The target is a DUF6894 domain-containing protein from Shinella: MERYYFKIQDQDGVLQPDRGFEFADMEKAKDEARTLLAEMAIDGLPNEPVDSISVELQDANRVPIVTFRLVLEAIPHGAQEV

The starting binder is a nanobody: EVQLVESGGGVVQPGGSLRLSCAASGFTDIIYYSYWYRQAAGIERELIARIRSNGRAHYVDSVKGRFTISRDNSENTMYLQMNSLRAEDTGLYYCAKLIRDGERRFLDKIWGQGTLVTVSS

Predicted starting complex, target first:
């Protein structure tokens, strides 16, 4: 069992982790980070003023390992709209 | 096992107020988010308010300025203050929490059974 921390960025800004969680391995911790990101996206996809939402996985010493980020892009194809 | 029980629903006239409660019981672990949803008949359940573990709240536009989500110091009871109620606010109101469910799973969203709010003249 190893301890991991999650730092969250959502539409309301950054939430630093106040406690860690134990997982059998890093892949299990990554699975929770992806699931947490999915739950954050259900509340609304990122748009202005925030263009992304993310979950950063940190090790037992609060050192960043990986960030899972969701970005929504609208790519216009010449449409003219009011 | 964590269980959520909503209360405070009832019948109220347009323009009235209600305060809903969501009490958590059982083993309560980490809560990333707590939510209020509502469901009118024949419509999909919709998120109306969310509160983070640090107390910061987010509301959908249709309730912003009229509804306030809060919780007590223990975070075992969450509230929804509903003011200036309208007929379209009628529905079944659910609380939900995003938690770690003991050792069975890493992350789980748990739901209450709902409390009925009826806004009618």
């Amino acid at each position: 069992m190893e301890r991991y921390y999650f730092k969250i960025q959502d539409q309301d800004g950054v939430l630093q982790p106040d406690r860690g969680f134990e997982f059998a391995d890093m892949e299990k911790a990554k699975d929770e980070a992806r699931t947490l990101l999915a739950e954050m996206a259900i509340d609304g996809l990122p748009n202005e003023p925030v263009d992304s939402i993310s979950v950063e996985l940190q090790d037992a010493n609060r050192v960043p390992i990986v960030t899972f980020r969701l970005v929504l892009e609208a790519i216009p194809h010449g449409a003219q709209e009011v | 096992e964590v269980q959520l029980v909503e209360s405070g629903g009832g019948v109220v006239q347009p323009g009235g107020s209600l305060r809903l409660s969501c009490a958590a019981s059982g083993f309560t672990d980490i809560i990333y988010y707590s939510y209020w949803y509502r469901q009118a008949a024949g419509i999909e359940r919709e998120l109306i308010a969310r509160i983070r573990s640090n107390g910061r709240a987010h509301y959908v536009d249709s309730v912003k300025g009229r509804f306030t989500i809060s919780r007590d110091n223990s975070e075992n009871t969450m509230y929804l203050q509903m003011n200036s109620l309208r007929a379209e606010d009628t529905g079944l109101y659910y609380c939900a929490k995003l938690i770690r469910d003991g050792e069975r799973r890493f992350l789980d969203k748990i739901w209450g059974q709902g409390t009925l709010v009826t806004v009618s003249s």

The site offers an acidic loop (target Asp10 and Asp12), an aromatic strand (target Phe21 and Phe23), and a helix bearing target Glu32, Leu36 and Glu39, with Asp43 just beyond. The binder's CDR2 faces the loop, CDR3 meets the strand and helix, and CDR1 reaches between them.

Numbering runs sequentially along each chain, and residues are the binder's unless marked as the target's. Every structure and outcome here comes from computed predictions, with nothing measured.

## Candidate 1

Would you estimate that Ile30Glu + Tyr32Ile + Tyr33Asn + Arg100Glu strengthens, weakens or preserves binding? Weakens it greatly, by this estimate. No reliable binding pose emerges. Glu100 puts an acid where arginine paired with target Glu32, and the rings against target Phe21, Leu36 and Met40 are gone. Either change could contribute.

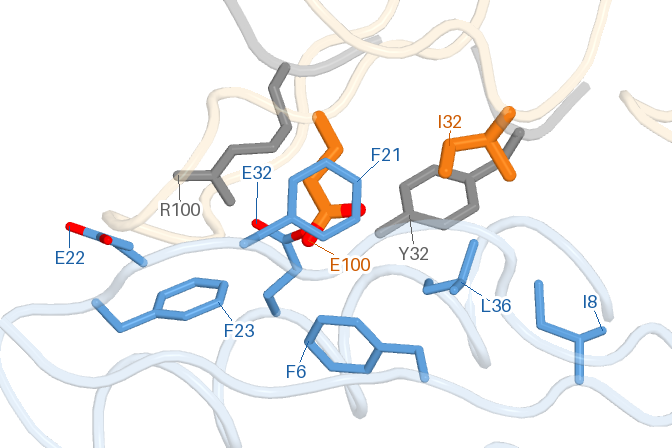
Arg100Glu and Tyr32Ile on the earlier pose, with old side chains gray, new ones orange and target residues, including Phe21 and Glu32, blue. Only one of the repeated predictions is pictured each time, with dashes for its possible hydrogen bonds; only those that persist from model to model count as bonds in the text.

## Candidate 2

Give me a call on Tyr32Leu: keep, cut, or indifferent? Cut; predicted binding worsens sharply. In CDR1, Tyr32 lies against target Phe21 and Leu36 and hydrogen-bonds to target Glu32. With leucine the binder cannot be placed confidently, suggesting that hydrophobicity alone is insufficient here.

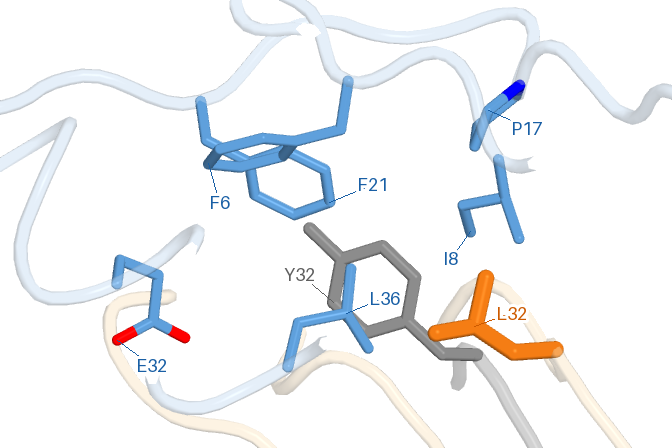
Tyr32Leu beside target Phe21, Glu32 and Leu36.

## Candidate 3

What verdict would you give His58Arg + Arg100Phe + Leu107Phe? Favourable; predicted binding goes up greatly. In CDR2, Arg58 forms a salt bridge with target Asp12, which histidine only grazed. In CDR3, Phe100 gives up the bridge to target Glu32 but stays against target Phe21 and Phe23, while Phe107 newly reaches target Phe6 and Phe21.

Charge pairing and aromatic packing may both help. All three swaps carry forward in the best design so far.

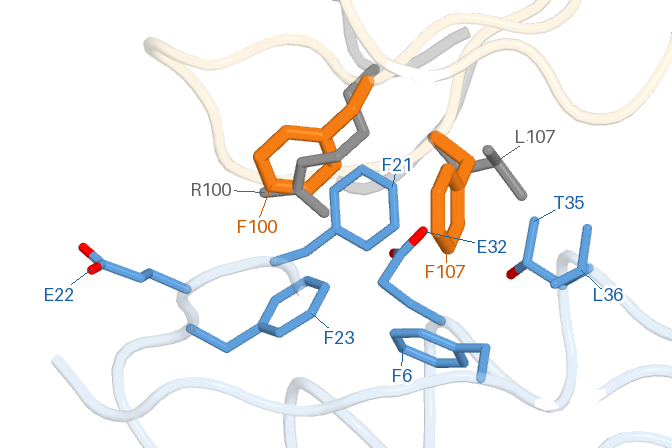
Leu107Phe and Arg100Phe among target Phe6, Phe21 and Phe23.

## Candidate 4

Does Tyr33Ala + Tyr35Glu + Leu98Val + Arg105Ser strengthen, weaken or preserve binding? Weakens it severely, by this estimate. The pose becomes uncertain. Alanine cannot reproduce Tyr33's hydrogen bond to target Asp10, nor serine Arg105's salt bridge to target Glu22. Glu35 may also repel target Glu39, formerly the tyrosine's partner.

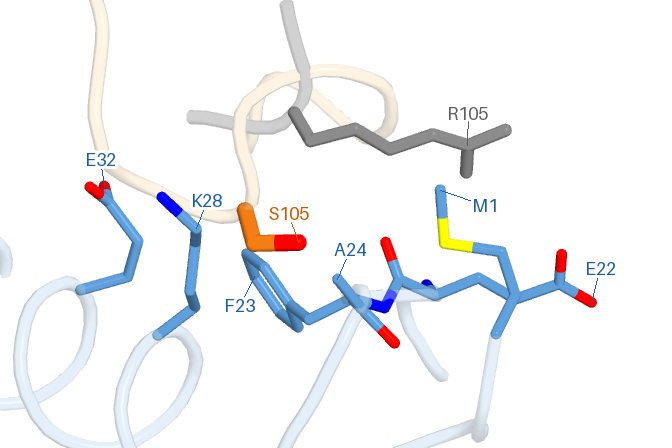
Arg105Ser on the earlier pose, near target Met1 and Glu22.

## Candidate 5

Your call on Arg105Asn: keep, cut, or indifferent? Indifferent; modelled binding is about flat. Asparagine loses the salt bridge to target Glu22 but retains the hydrogen bond to its backbone, so the charge seems dispensable. The best design so far keeps Arg105.

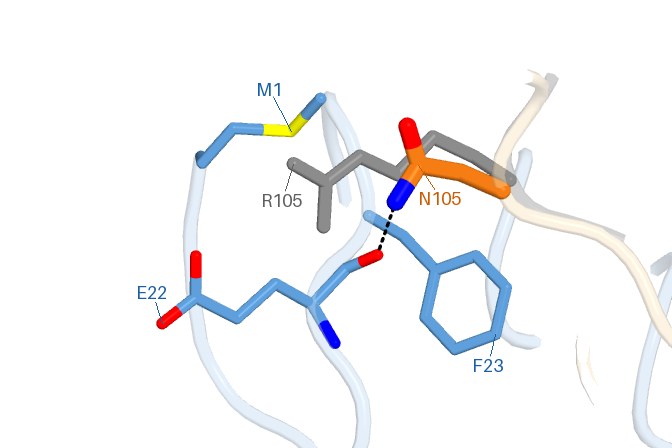
Arg105Asn beside target Met1, Glu22 and Phe23.

## Candidate 6

How would you judge Ile30Asp + Arg50Gly + Arg105Phe + Phe106Pro? Unfavourable; predicted binding falls steeply. Glycine removes Arg50's salt bridges to target Asp10 and Asp43. The binder shifts, and although Phe105 and Pro106 find the target's aromatic strand, Tyr32 and Tyr33 lose contacts. Lost charge pairing and a proline-constrained CDR3 are both plausible causes.

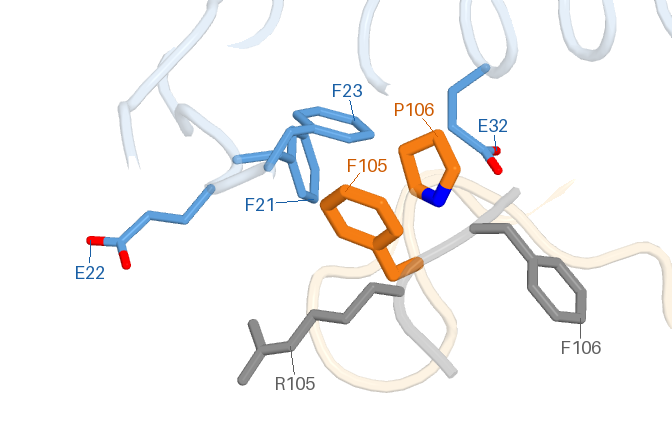
Arg105Phe and Phe106Pro near target Phe21, Phe23 and Glu32, with the old binder overlaid on the new pose.

## Candidate 7

Is binding strengthened, weakened or preserved by Tyr32Val + Arg56His + Arg105Tyr + Phe107His? Much weakened, by this estimate. Val32 retains target Ile8 but no longer reaches target Leu15 or Leu36. The more polar His107 loses the phenylalanine's contacts with target Phe6, Phe21 and Leu36. Together they probably leave the hydrophobic centre underfilled.

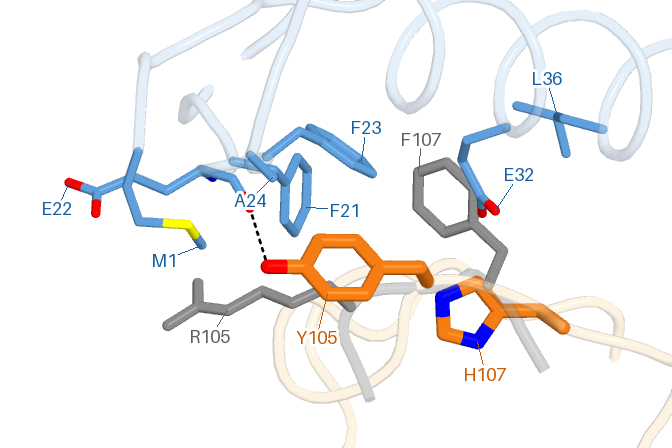
Phe107His and Arg105Tyr near target Phe21, Glu22 and Leu36.

## Candidate 8

Keep, cut, or indifferent for Tyr33Leu + Asn54Ser + Leu98Val? Cut; computed binding is far worse. Leu33 still meets target Met40 but has no hydroxyl for target Asp10, which also loses its bridge to Arg50. Ser54 only skims target Leu15. Val98's closer contact with target Glu39 apparently cannot compensate.

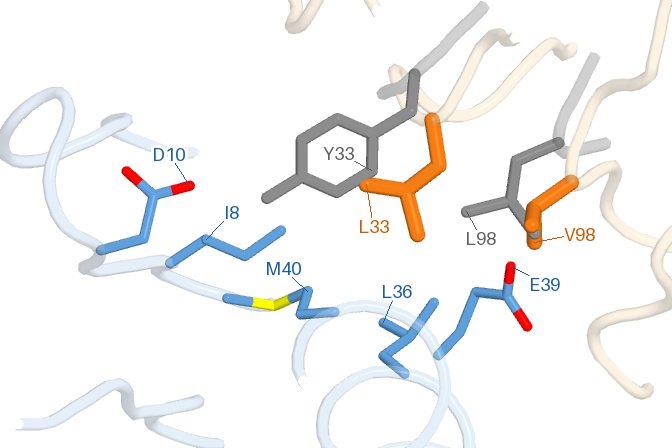
Tyr33Leu and Leu98Val near target Asp10, Glu39 and Met40.

## Candidate 9

What is your verdict on Arg52Tyr + Arg105Asn + Lys109Tyr? Unfavourable; expected binding drops sharply. No dependable pose is found. Since Arg105Asn was tolerated alone, suspicion falls on the tyrosines, which remove the positive charges paired with target Asp10 and Glu39.

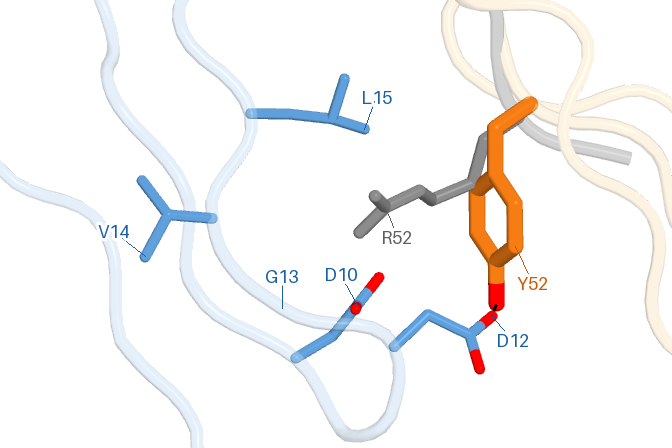
Arg52Tyr beside target Asp10, Asp12 and Gly13.

## Candidate 10

Would you expect Ser53Met + Asn54Asp + Phe106Thr + Lys109Arg to strengthen, weaken or preserve binding? Strengthen, by this estimate. Met53 settles against target Leu15 and Pro17, Asp54 stays by that leucine, and Thr106 hydrogen-bonds to target Glu32 where phenylalanine simply rested.

Arg109's broad charged group spans target Glu39 and Asp43, whereas lysine paired only with the former. No swap can be credited separately, and all four join the best design so far.

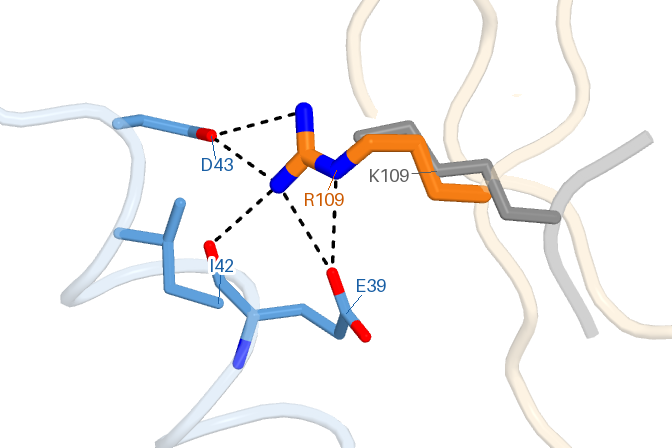
Lys109Arg beside target Glu39, Ile42 and Asp43.

## Candidate 11

Give me a call on Asp29Phe: keep, cut, or indifferent? Cut; predicted binding worsens greatly. The CDR1 salt bridge to target Arg19 disappears, and the ring finds no lasting partner. Phe107 also leaves target Phe21, so the cost may extend beyond the lost charge.

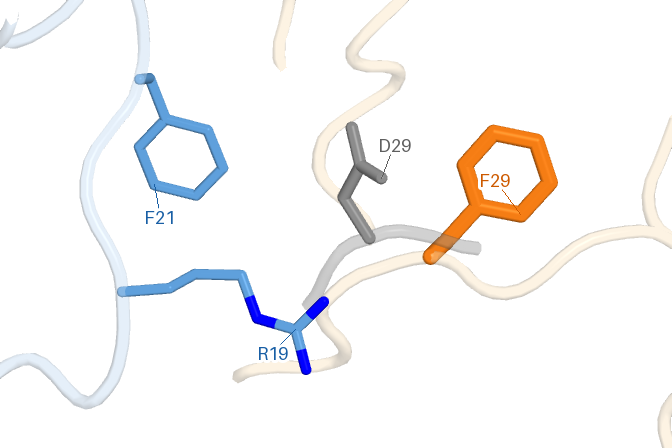
Asp29Phe near target Arg19 and Phe21.

## Candidate 12

What verdict suits Arg52Tyr + Phe100Trp + Phe107Ala? Unfavourable; modelled binding goes far down. The binder moves, with Tyr52 hydrogen-bonding to target Asp10 in place of a salt bridge. Trp100 maintains the aromatic contacts, but Ala107 cannot reach target Phe6 or Phe21, probably leaving a gap.

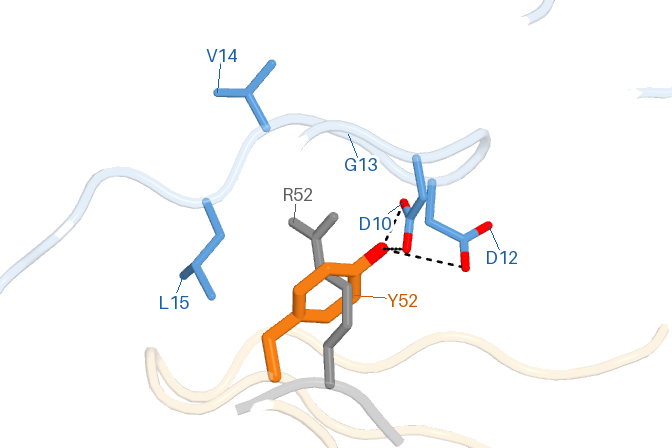
Arg52Tyr against target Asp10, Asp12 and Leu15.

## Candidate 13

Does Arg56Phe + Phe100Ser + Thr106Glu strengthen, weaken or preserve binding? Weakens it greatly, by this estimate. Each swap gives something up: Phe56 the hydrogen bond to target Asp12's backbone, Ser100 the contact with target Phe23, and Glu106 the hydrogen bond to target Glu32, which it may now repel.

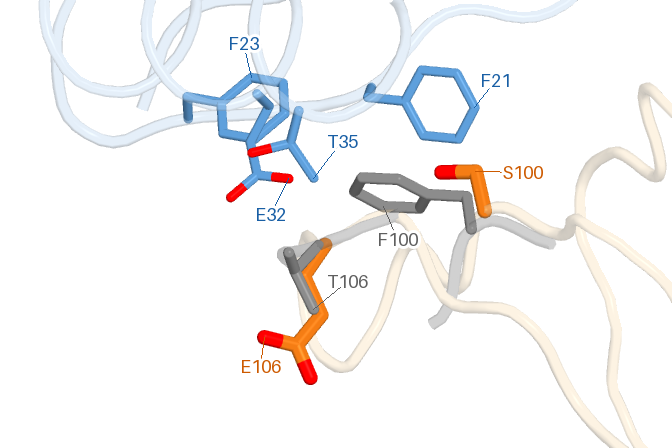
Phe100Ser and Thr106Glu near target Phe21, Phe23 and Glu32.

## Candidate 14

How do you call Phe100Tyr: keep, cut, or indifferent? Indifferent; predicted binding hardly moves. Either ring rests against target Phe21 and Phe23. Tyrosine adds a hydrogen bond to target Glu22's backbone, but Arg105 loses its own, perhaps an even trade. Phe100 stays.

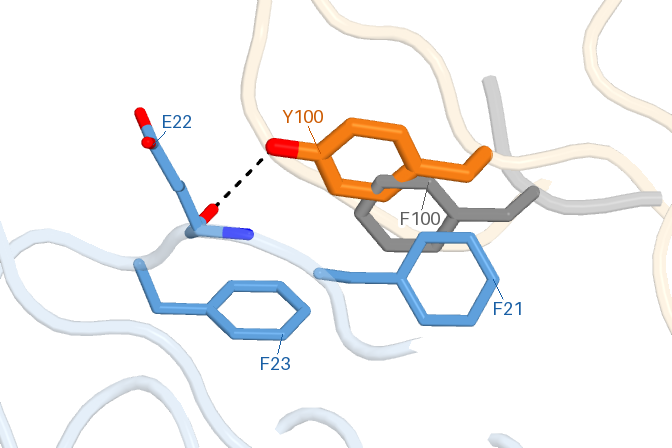
Phe100Tyr beside target Phe21, Glu22 and Phe23.

## Candidate 15

Your verdict on Tyr33His + Arg52Gly + Thr106Phe? Unfavourable; computed binding falls heavily. His33 still bonds to target Asp10 but leaves target Ile8 and Met40. Gly52 abandons arginine's hold on the acidic loop, and Phe106 lacks threonine's hydroxyl for target Glu32. These losses probably add up.

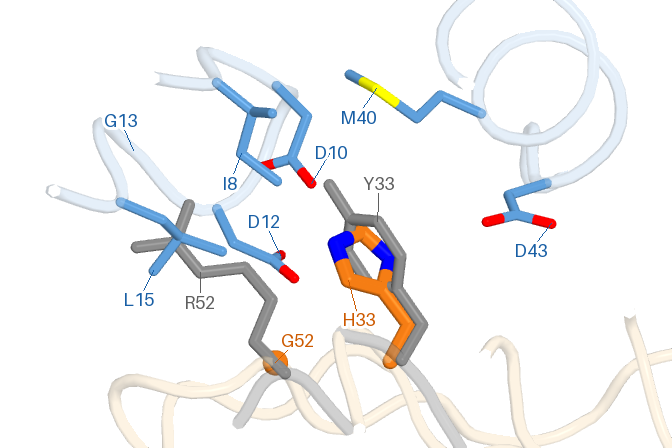
Tyr33His and Arg52Gly near target Asp10, Asp12 and Met40.

## Candidate 16

Will Asp29Phe + Ile30Val + Arg56Lys + Arg105Gln strengthen, weaken or preserve binding? Roughly preserve it, by this estimate. Val30 maintains contact with target Arg19 and Phe21, and Lys56 with target Asp12, while Gln105 only brushes the strand. Phe29 again has no stable partner, and the contacts do not explain why it is tolerated here but costly alone. None carries forward.

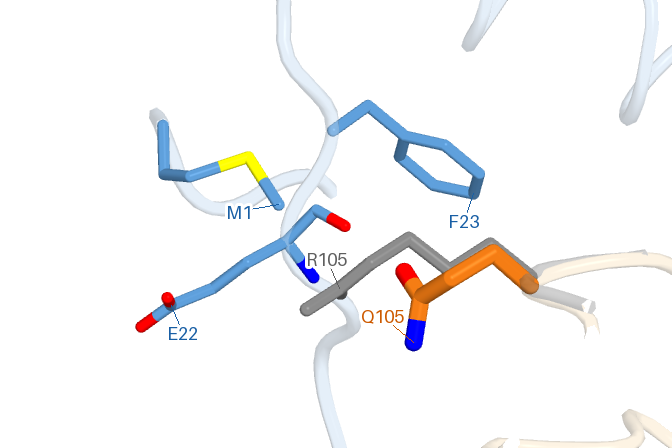
Arg105Gln near target Met1, Glu22 and Phe23.

## Candidate 17

Keep, cut, or indifferent for Phe107Val? Cut; expected binding is much worse. Phenylalanine nestles among target Phe6, Phe21 and Leu36, with its backbone bonded to target Glu32. Valine loses all of this and merely grazes target Ala38, suggesting that the position needs a large side chain.

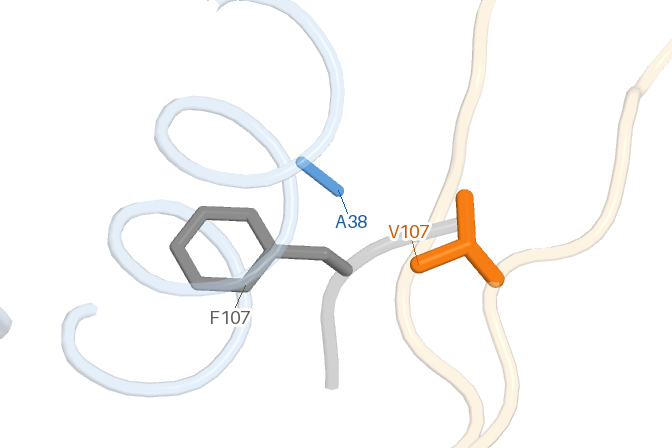
Phe107Val near target Ala38, with the old binder overlaid on the new pose.

## Candidate 18

What verdict would you give Gly102Leu? Favourable; predicted binding goes up. Glycine made no consistent contact, whereas leucine reaches from CDR3 to target Phe21, which Tyr32 now meets too. Covering this ring seems to outweigh losses that include Asp29's bridge to target Arg19 and Tyr32's bond to target Phe6's backbone. Leu102 joins the best design so far.

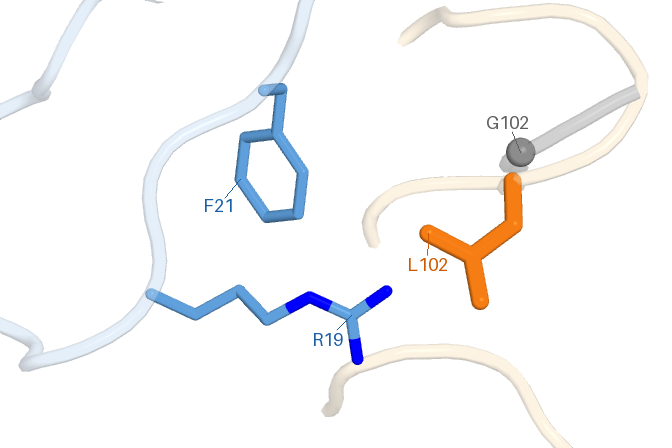
Gly102Leu beside target Arg19 and Phe21.

## Candidate 19

Would Arg58His + Phe100Val + Arg105Asn strengthen, weaken or preserve binding? Weaken it greatly, by this estimate. His58 loses the salt bridge to target Asp12, Val100 falls short of target Phe23, and Leu102 slips off target Phe21. Given the earlier tolerance of Arg105Asn, the other two swaps are likelier causes.

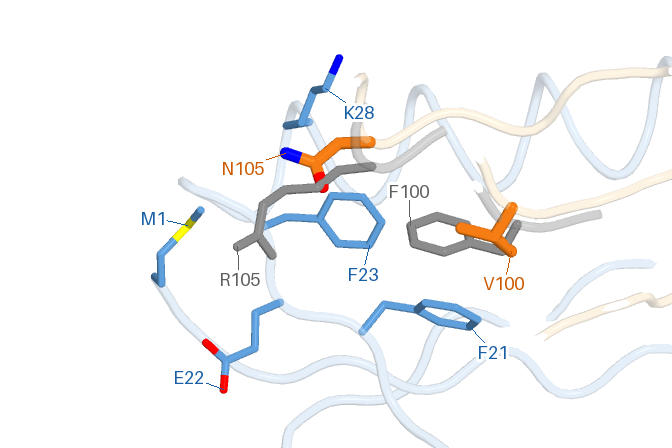
Arg105Asn and Phe100Val near target Phe21, Glu22 and Phe23.

## What this target wants

The best design overall is candidate 18, predicted to bind far better than the start, with a confidently modelled interface. It carries Ser53Met + Asn54Asp + His58Arg + Arg100Phe + Gly102Leu + Phe106Thr + Leu107Phe + Lys109Arg.

Its sequence is: EVQLVESGGGVVQPGGSLRLSCAASGFTDIIYYSYWYRQAAGIERELIARIRMDGRARYVDSVKGRFTISRDNSENTMYLQMNSLRAEDTGLYYCAKLIFDLERRTFDRIWGQGTLVTVSS

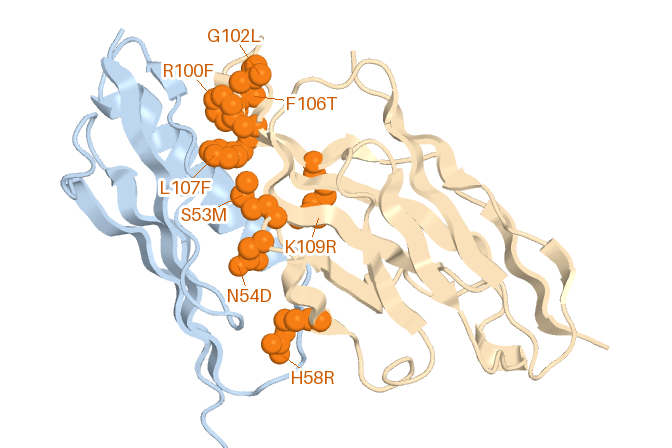
The final complex, with the target pale blue, the binder pale orange and side chains that differ from the start as orange spheres.

The predictions favour a well-filled hydrophobic centre: phenylalanine at 107 against target Phe6 and Leu36, phenylalanine or tyrosine at 100 across target Phe21 and Phe23, and leucine at 102 alongside. They also favour retaining Tyr32 and Tyr33, whose side chains offer both a ring and a hydroxyl.

Around that centre, they favour arginines at 50, 52 and 58 for target Asp10 and Asp12, and at 109 for target Glu39 and Asp43. Met53 by target Leu15 and Thr106 by target Glu32 also fit, though the evidence for all these outer positions comes from combined swaps. Position 105 is more forgiving.

The predictions argue against shrinking the central aromatics, stripping positive charge from beside the acidic loop, or pointing acids at the target's acids.